The target is a DUF5615 domain-containing protein from Pyrodictiaceae.

Target sequence: MARCLWLDGSLLKACRVLRARLEPLGVRVVCRSGLPDRAIDYMASRAGCAVATTDQRIVRATMQACWAKIPQGYAERKSARDLATHILKQLRRQCSWGR

Starting antibody Fv, numbered sequentially along each chain: VH: EVQLQQSGAELVKPGASVKLSCTASGFTYKNYVTHWVKQRPEQGLEWIGRIFSKDGSTKYDPKFQGKATITADTSSNTAYLQLSSLTSEDTAVYYCARDDDEEYWGQGTTLTVSS VL: DIVLTQSQKFMSTSVGDRVSVTCKASQNVGYFLAWYQQKPGQSPKALIYSADYRYSGVPDRFTGSGSGTDFTLTISNVQSEDLAEYFCQQVYSDIVTFGGGTKLEIK

Structure prediction before any mutation:
Amino acid sequence: MARCLWLDGSLLKACRVLRARLEPLGVRVVCRSGLPDRAIDYMASRAGCAVATTDQRIVRATMQACWAKIPQGYAERKSARDLATHILKQLRRQCSWGR
Amino acid sequence: EVQLQQSGAELVKPGASVKLSCTASGFTYKNYVTHWVKQRPEQGLEWIGRIFSKDGSTKYDPKFQGKATITADTSSNTAYLQLSSLTSEDTAVYYCARDDDEEYWGQGTTLTVSS
Amino acid sequence: DIVLTQSQKFMSTSVGDRVSVTCKASQNVGYFLAWYQQKPGQSPKALIYSADYRYSGVPDRFTGSGSGTDFTLTISNVQSEDLAEYFCQQVYSDIVTFGGGTKLEIK
């Protein structure tokens, strides 16, 4: 069961939609920019967050938190609502959200 | 402004139990992580354990297994630390802390176990 | 439990000096190390996370360095308000541990 979601700065346009969908269910959504991946991994792992990112260079085996990769083109082209839906889909696939 | 307010000082006898509280204000989230930390002079800081408030999932340092029980009540934004079978070794200041994208600490609760 | 050793319990310095506090981990903790400051009569305050990142509002004179097993907190241009005890903390393991602390005195 995921306890929170950390959004990488490249995904912030989905922040309000994800908060509206997840916070009523008790899932916190952290929406911050300007932090390097190592800092995010540190904070997210302590807080029990999964991380959503567009950075395809992430090596998941080196991370403590579960990092879900979102295609860059999808993040750029889709509405906030469609991006939020896709992020949730990838969290279910890559980080076992919803079990 | 986020604030963690801990319950007041306790003076208790050996063998008793005590329940300390840590209440958060300035948050509306229902799911958060609360840590409990013990501090004695000369012993430094000792992590007791933590709780995820939503599902009640806990983790303890093995040396506090059987001594400490951490619980949470999300409706009141309060976490609790219960200590059982108190001895003089339990005399300490107890802190709660909450991990977030910032880190917040309570003011500490002094527990004195004395005959 | 992962043991964090701060070999110096006490250090004395003067305003304007540079001091370094060390922390050695009993096993590799990668970058999962933090530094805390505790001023007399106060709760601990987090200064550094992930070995070398400062928390918001922490002065630039506080610098973390190291990875793996050997870590250092450096305080440059020490100020009188830096009178405190400094602790390292590892969060690599599910069982969190702290160093024994280093008390910094300002002459």

All structures and binding outcomes here are computed predictions, not measurements.

The first step combines light Y31G and S50H. Y31 rests against target R38, while S50 hydrogen bonds to R38 and contacts target Y42. Under these substitutions, the interface is predicted to become much weaker. The variant cannot be placed reliably. Removing a ring and crowding a small polar site may both disturb the hold on R38.

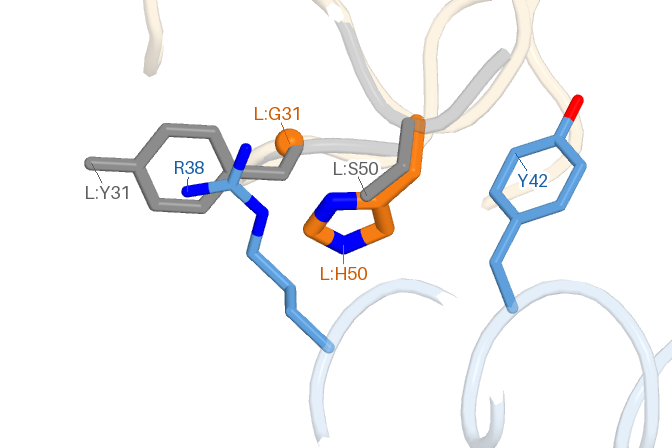
Light S50H and Y31G, laid onto the earlier pose near target R38 and Y42, with old side chains gray, new ones orange and target residues blue. Only one of the repeated predictions is pictured each time, with dashes for its possible hydrogen bonds; the text goes by what most predictions agree on, which may be fewer bonds.

Step 2 tests light Y53L and V91T. Y53 in CDR-L2 covers target P36, R38 and A39, and V91 in CDR-L3 meets target Y42 and R46. Per the model, the pair probably lowers affinity sharply. No dependable pose emerges, perhaps because leucine lacks the flat ring and threonine makes a nonpolar contact polar.

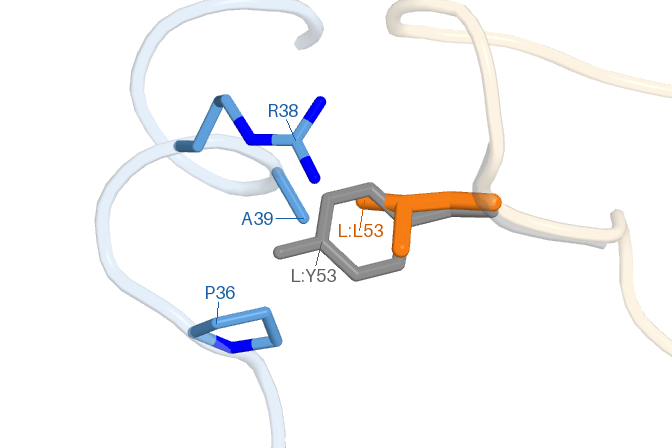
Light Y53L beside target P36, R38 and A39.

Step 3 pairs heavy D101N with light Y53H. D101 in CDR-H3 touches target W6 and holds target R32 through a salt bridge and a backbone hydrogen bond, while Y53 covers target P36, R38 and A39. The modeled outcome is much looser binding. The pose is again uncertain. Both replacements of Y53 accompany large losses, suggesting that tyrosine matters, although neither is tested alone.

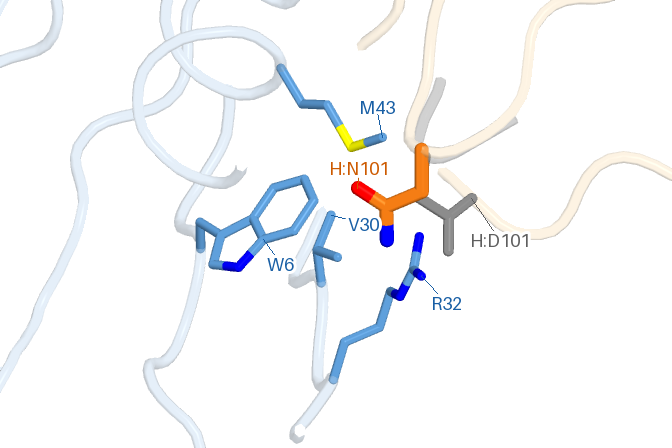
Heavy D101N, laid onto the earlier pose near target W6, V30 and R32.

Step 4 introduces heavy V33I and K54N. V33 in CDR-H1 contacts target A47, and K54 in CDR-H2 only grazes target L25, G26 and V27. The substitutions are predicted to make the binder bind better, and this variant becomes the current lead. I33 keeps the A47 contact and N54 meets target R3, although heavy D101 loses its W6 contact and backbone bond to R32. Isoleucine may fill the space better, and removing lysine may ease repulsion near R3.

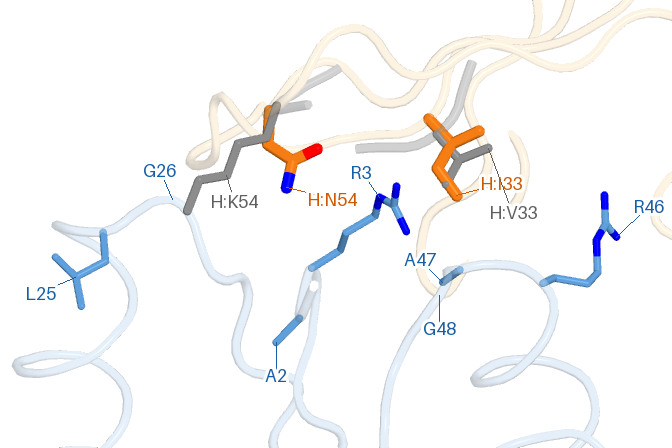
Heavy K54N and V33I near target R3, G26 and A47.

Step 5 makes heavy D99L and light Y49H. D99 forms a salt bridge with target R46, and framework residue Y49 lies against target A39, Y42 and M43. Judged against the current lead, the predicted hold is neither firmer nor looser, so neither substitution is kept. L99 hardly reaches R46, while H49 retains all three contacts. The D99 bridge appears dispensable, though contacts gained and lost elsewhere may mask its value.

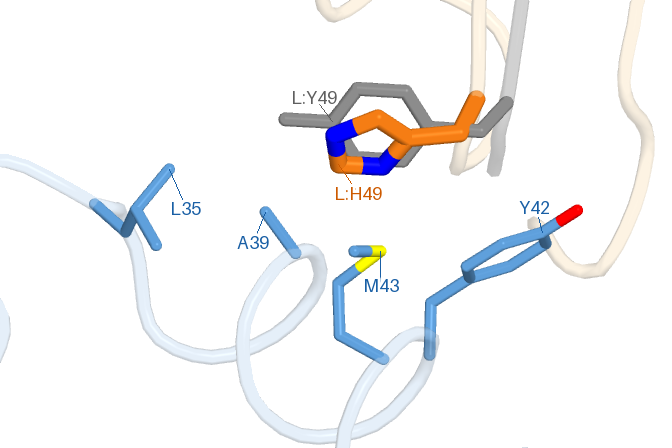
Light Y49H beside target A39, Y42 and M43.

Step 6 applies heavy I33T and light Y49F, at the positions touching target A47 and the target A39, Y42 and M43 patch, respectively. With both applied, binding is expected to go down. T33 only brushes target R46 and A47, whereas F49 preserves the tyrosine's contacts. Poorer nonpolar packing at 33 is a plausible cause, but light Y53 also loses contact with target R38.

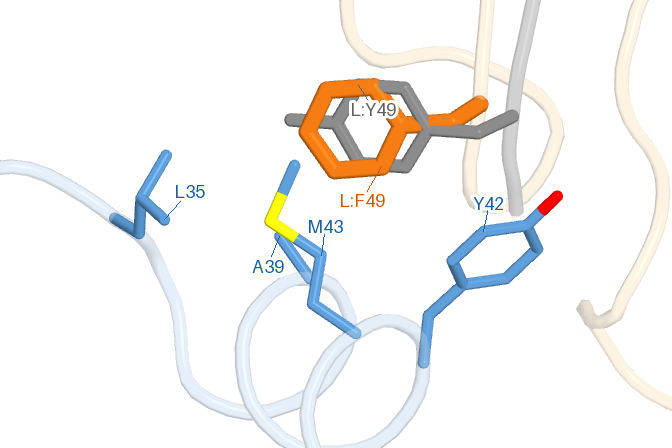
Light Y49F beside target A39, Y42 and M43.

Step 7 combines heavy Y29W and N54D. In the current lead, Y29 leans on target R28 and N54 on target R3. Under this pair, the interface is predicted to become far weaker. Yet W29 still meets R28, D54 adds a salt bridge to R3, and heavy D101 regains earlier contacts. The contacts do not explain the loss.

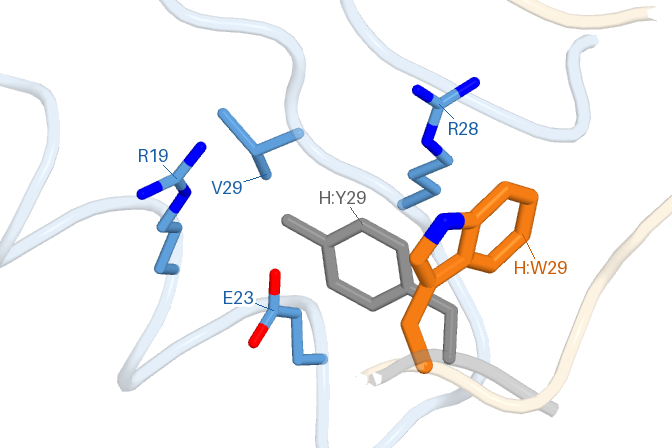
Heavy Y29W near target R19, E23 and R28.

Step 8 tests heavy Y29R and D101E. Y29 contacts target R28, and D101 now forms salt bridges with target R28 and R32. Per the model, the pair probably leaves affinity about the same, and the current lead stands. R29 puts a like charge beside R28, and E101 gives up both bridges to touch target V30. This tolerance suggests that charge pairing at 101 is not essential.

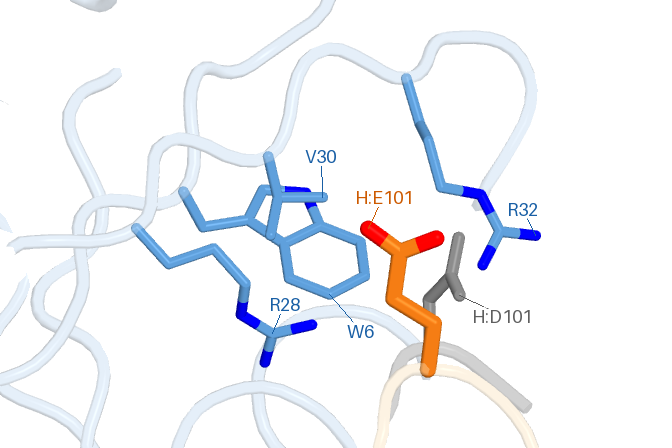
Heavy D101E near target R28, V30 and R32.

Step 9 pairs heavy S57W with light S50E. S57 makes only glancing contact with target R3, while S50 hydrogen bonds to target R38 and touches target Y42. The modeling suggests that the pair greatly loosens binding to the target. No reliable pose is found. Glutamate could in principle pair with R38, but like histidine it may be too large for position 50. The bulky tryptophan may also contribute.

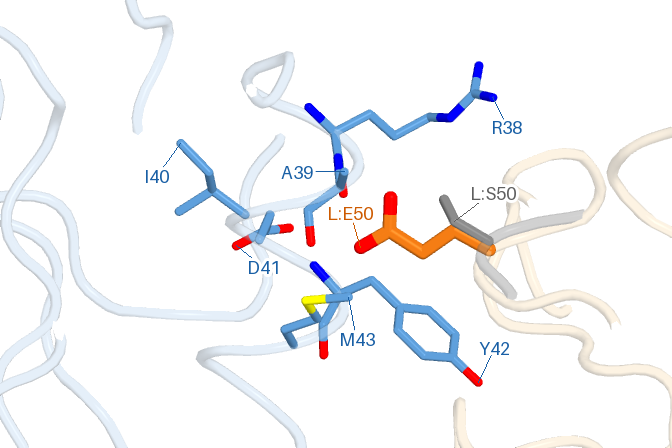
Light S50E, laid onto the earlier pose near target R38, D41 and Y42.

Step 10 introduces heavy T34S and D101P. T34 has no consistent target contact, and D101 bridges target R28 and R32. The prediction is that the binder binds better, and both substitutions enter the current lead. S34 stays off the interface and P101 rests on target W6. Heavy E102 takes over the salt bridge to R32, and heavy Y29 gains a hydrogen bond to target R19. Proline may stiffen CDR-H3 in a favorable shape, though an indirect effect of S34 is possible.

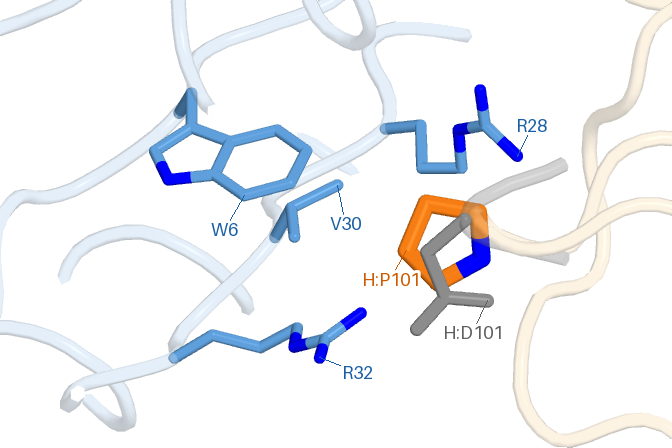
Heavy D101P near target W6, R28 and R32.

Step 11 makes heavy I33Y and light F32I. I33 contacts target A47, and F32 in CDR-L1 contacts target Y42 and Q64. Against the current lead, the variant's computed hold is much looser. Y33 reaches target R3 as well as A47, and I32 keeps both partners, but heavy Y29 and N54 lose contacts with target R19, R28 and R3. Tyrosine may displace its neighbors, and isoleucine may cover Y42 less well than a ring.

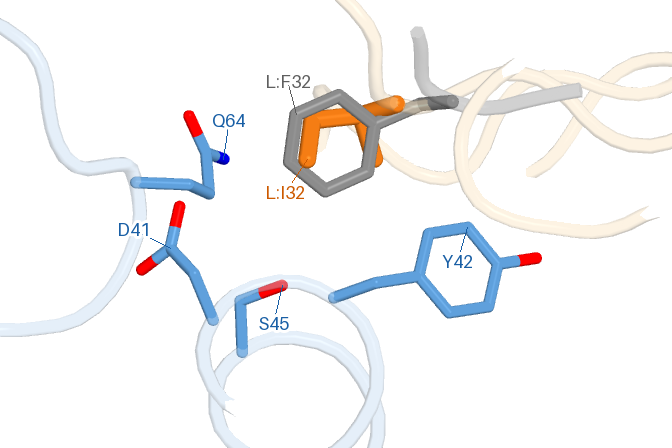
Light F32I beside target Y42 and Q64.

Step 12 applies heavy N54Y and P101D. N54 now touches target R3 and hydrogen bonds to the backbone of target G26, while P101 rests on target W6. With these applied, predicted binding goes down steeply. D101 recovers its bonds to target R32, but Y54 finds no stable partner, the pose moves, and heavy E102 loses its R32 bridge. The lost G26 bond and the loss of proline's rigidity could both contribute.

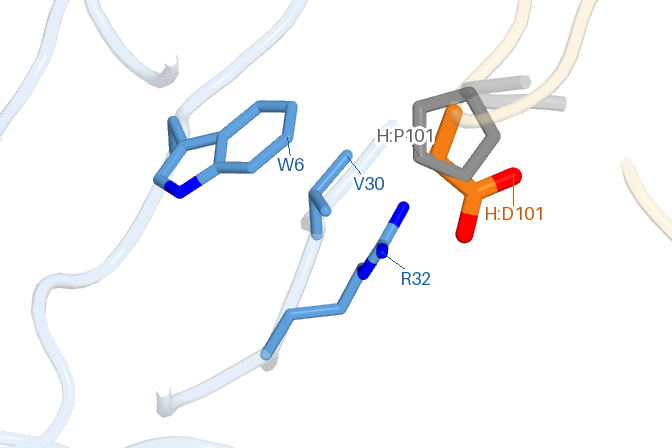
Heavy P101D near target W6, V30 and R32.

Step 13 combines light F32W and Y49W. F32 contacts target Y42 and Q64, and Y49 contacts target A39, Y42 and M43. Under these substitutions, the interface is expected to become far weaker. The binding geometry is unresolved. Two larger rings may overcrowd the helix around Y42.

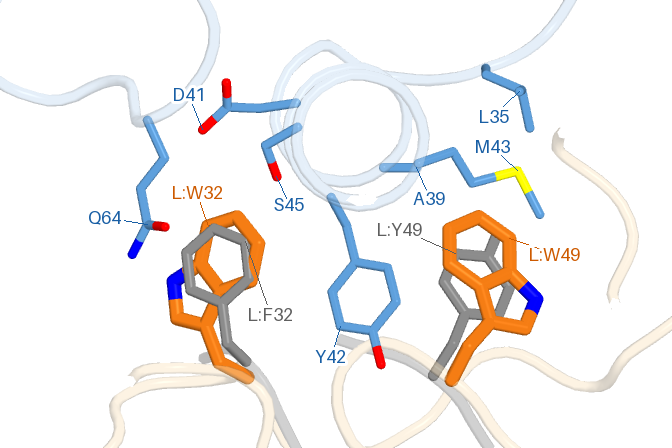
Light F32W and Y49W near target A39, Y42, M43 and Q64.

Step 14 tests heavy K30N and light Y92K. K30 makes no lasting target contact, and Y92 in CDR-L3 hydrogen bonds to target Q64 through its backbone. Per the model, the pair probably boosts affinity, and it is carried into the current lead. K92 keeps the backbone bond and adds a side-chain hydrogen bond to Q64. N30 stays clear of the target, while heavy N31 gains contact with target R28 and heavy P101 leaves target W6. The added bond may help, as may removing a positive charge near an arginine-rich surface.

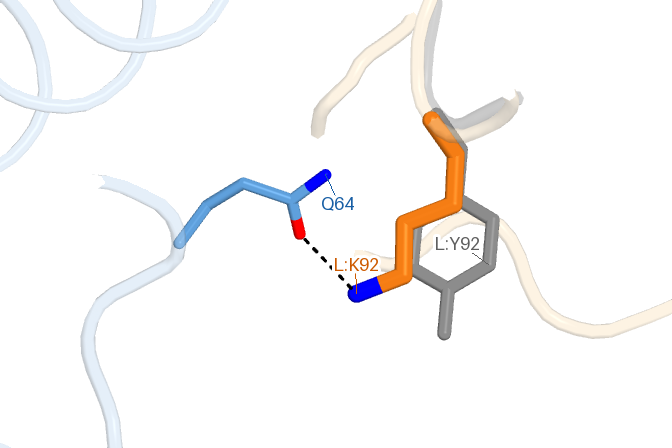
Light Y92K beside target Q64.

Step 15 pairs heavy E102Y with light Q89Y. E102 forms the salt bridge with target R32, and Q89 just skims target Y42. The modeled complex suggests that the pair loosens binding. Y89 gains a hydrogen bond to target R46, but Y102 has no steady partner, and heavy Y29 and D99 lose hydrogen bonds to target R19 and R28. The new bond probably cannot offset these losses and the missing bridge.

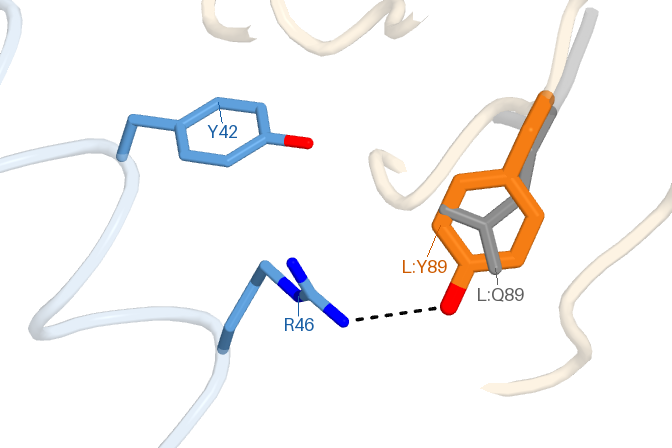
Light Q89Y near target Y42 and R46.

The best design is that of step 14, carrying heavy K30N, V33I, T34S, K54N and D101P with light Y92K. It is predicted to bind far better than the start, with a confidently modeled interface.

Final sequence: VH: EVQLQQSGAELVKPGASVKLSCTASGFTYNNYISHWVKQRPEQGLEWIGRIFSNDGSTKYDPKFQGKATITADTSSNTAYLQLSSLTSEDTAVYYCARDDPEEYWGQGTTLTVSS VL: DIVLTQSQKFMSTSVGDRVSVTCKASQNVGYFLAWYQQKPGQSPKALIYSADYRYSGVPDRFTGSGSGTDFTLTISNVQSEDLAEYFCQQVKSDIVTFGGGTKLEIK

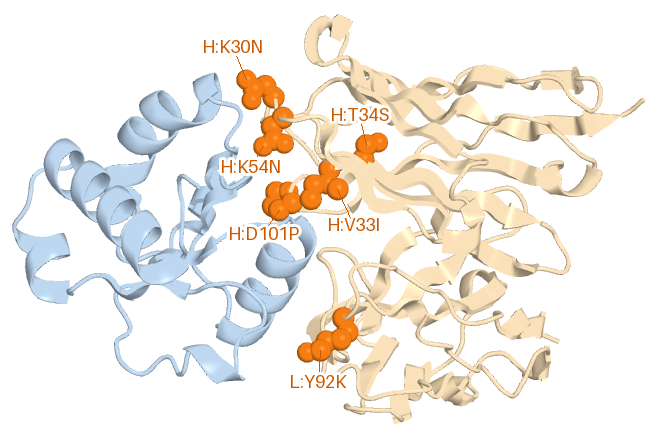
The final complex, with the target pale blue, the binder pale orange and side chains that differ from the start as orange spheres.

Overall, the predictions favor a binder that meets the target's arginines with acids and its helix around Y42 with rings. Heavy D55, D100 and E102 pair with target R3, R28 and R32, respectively, and heavy D99 and E103 with target R46. Light D52 pairs with target R38. Light Y31, F32, Y49 and Y53 cover the helix, alongside a small serine at 50 and a nonpolar valine at 91, while light K92 bonds to target Q64. The heavy chain does best with a mid-sized aliphatic residue at 33, neutral asparagine at 54, and proline at 101 beside an acid at 102.

Because substitutions come in pairs, individual preferences remain inferences. The predictions argue against enlarging light S50, replacing light Y53, placing tryptophans at both light 32 and 49, or removing the acid at heavy 102. They also caution against assuming that an extra salt bridge, such as that of heavy D54, improves a design.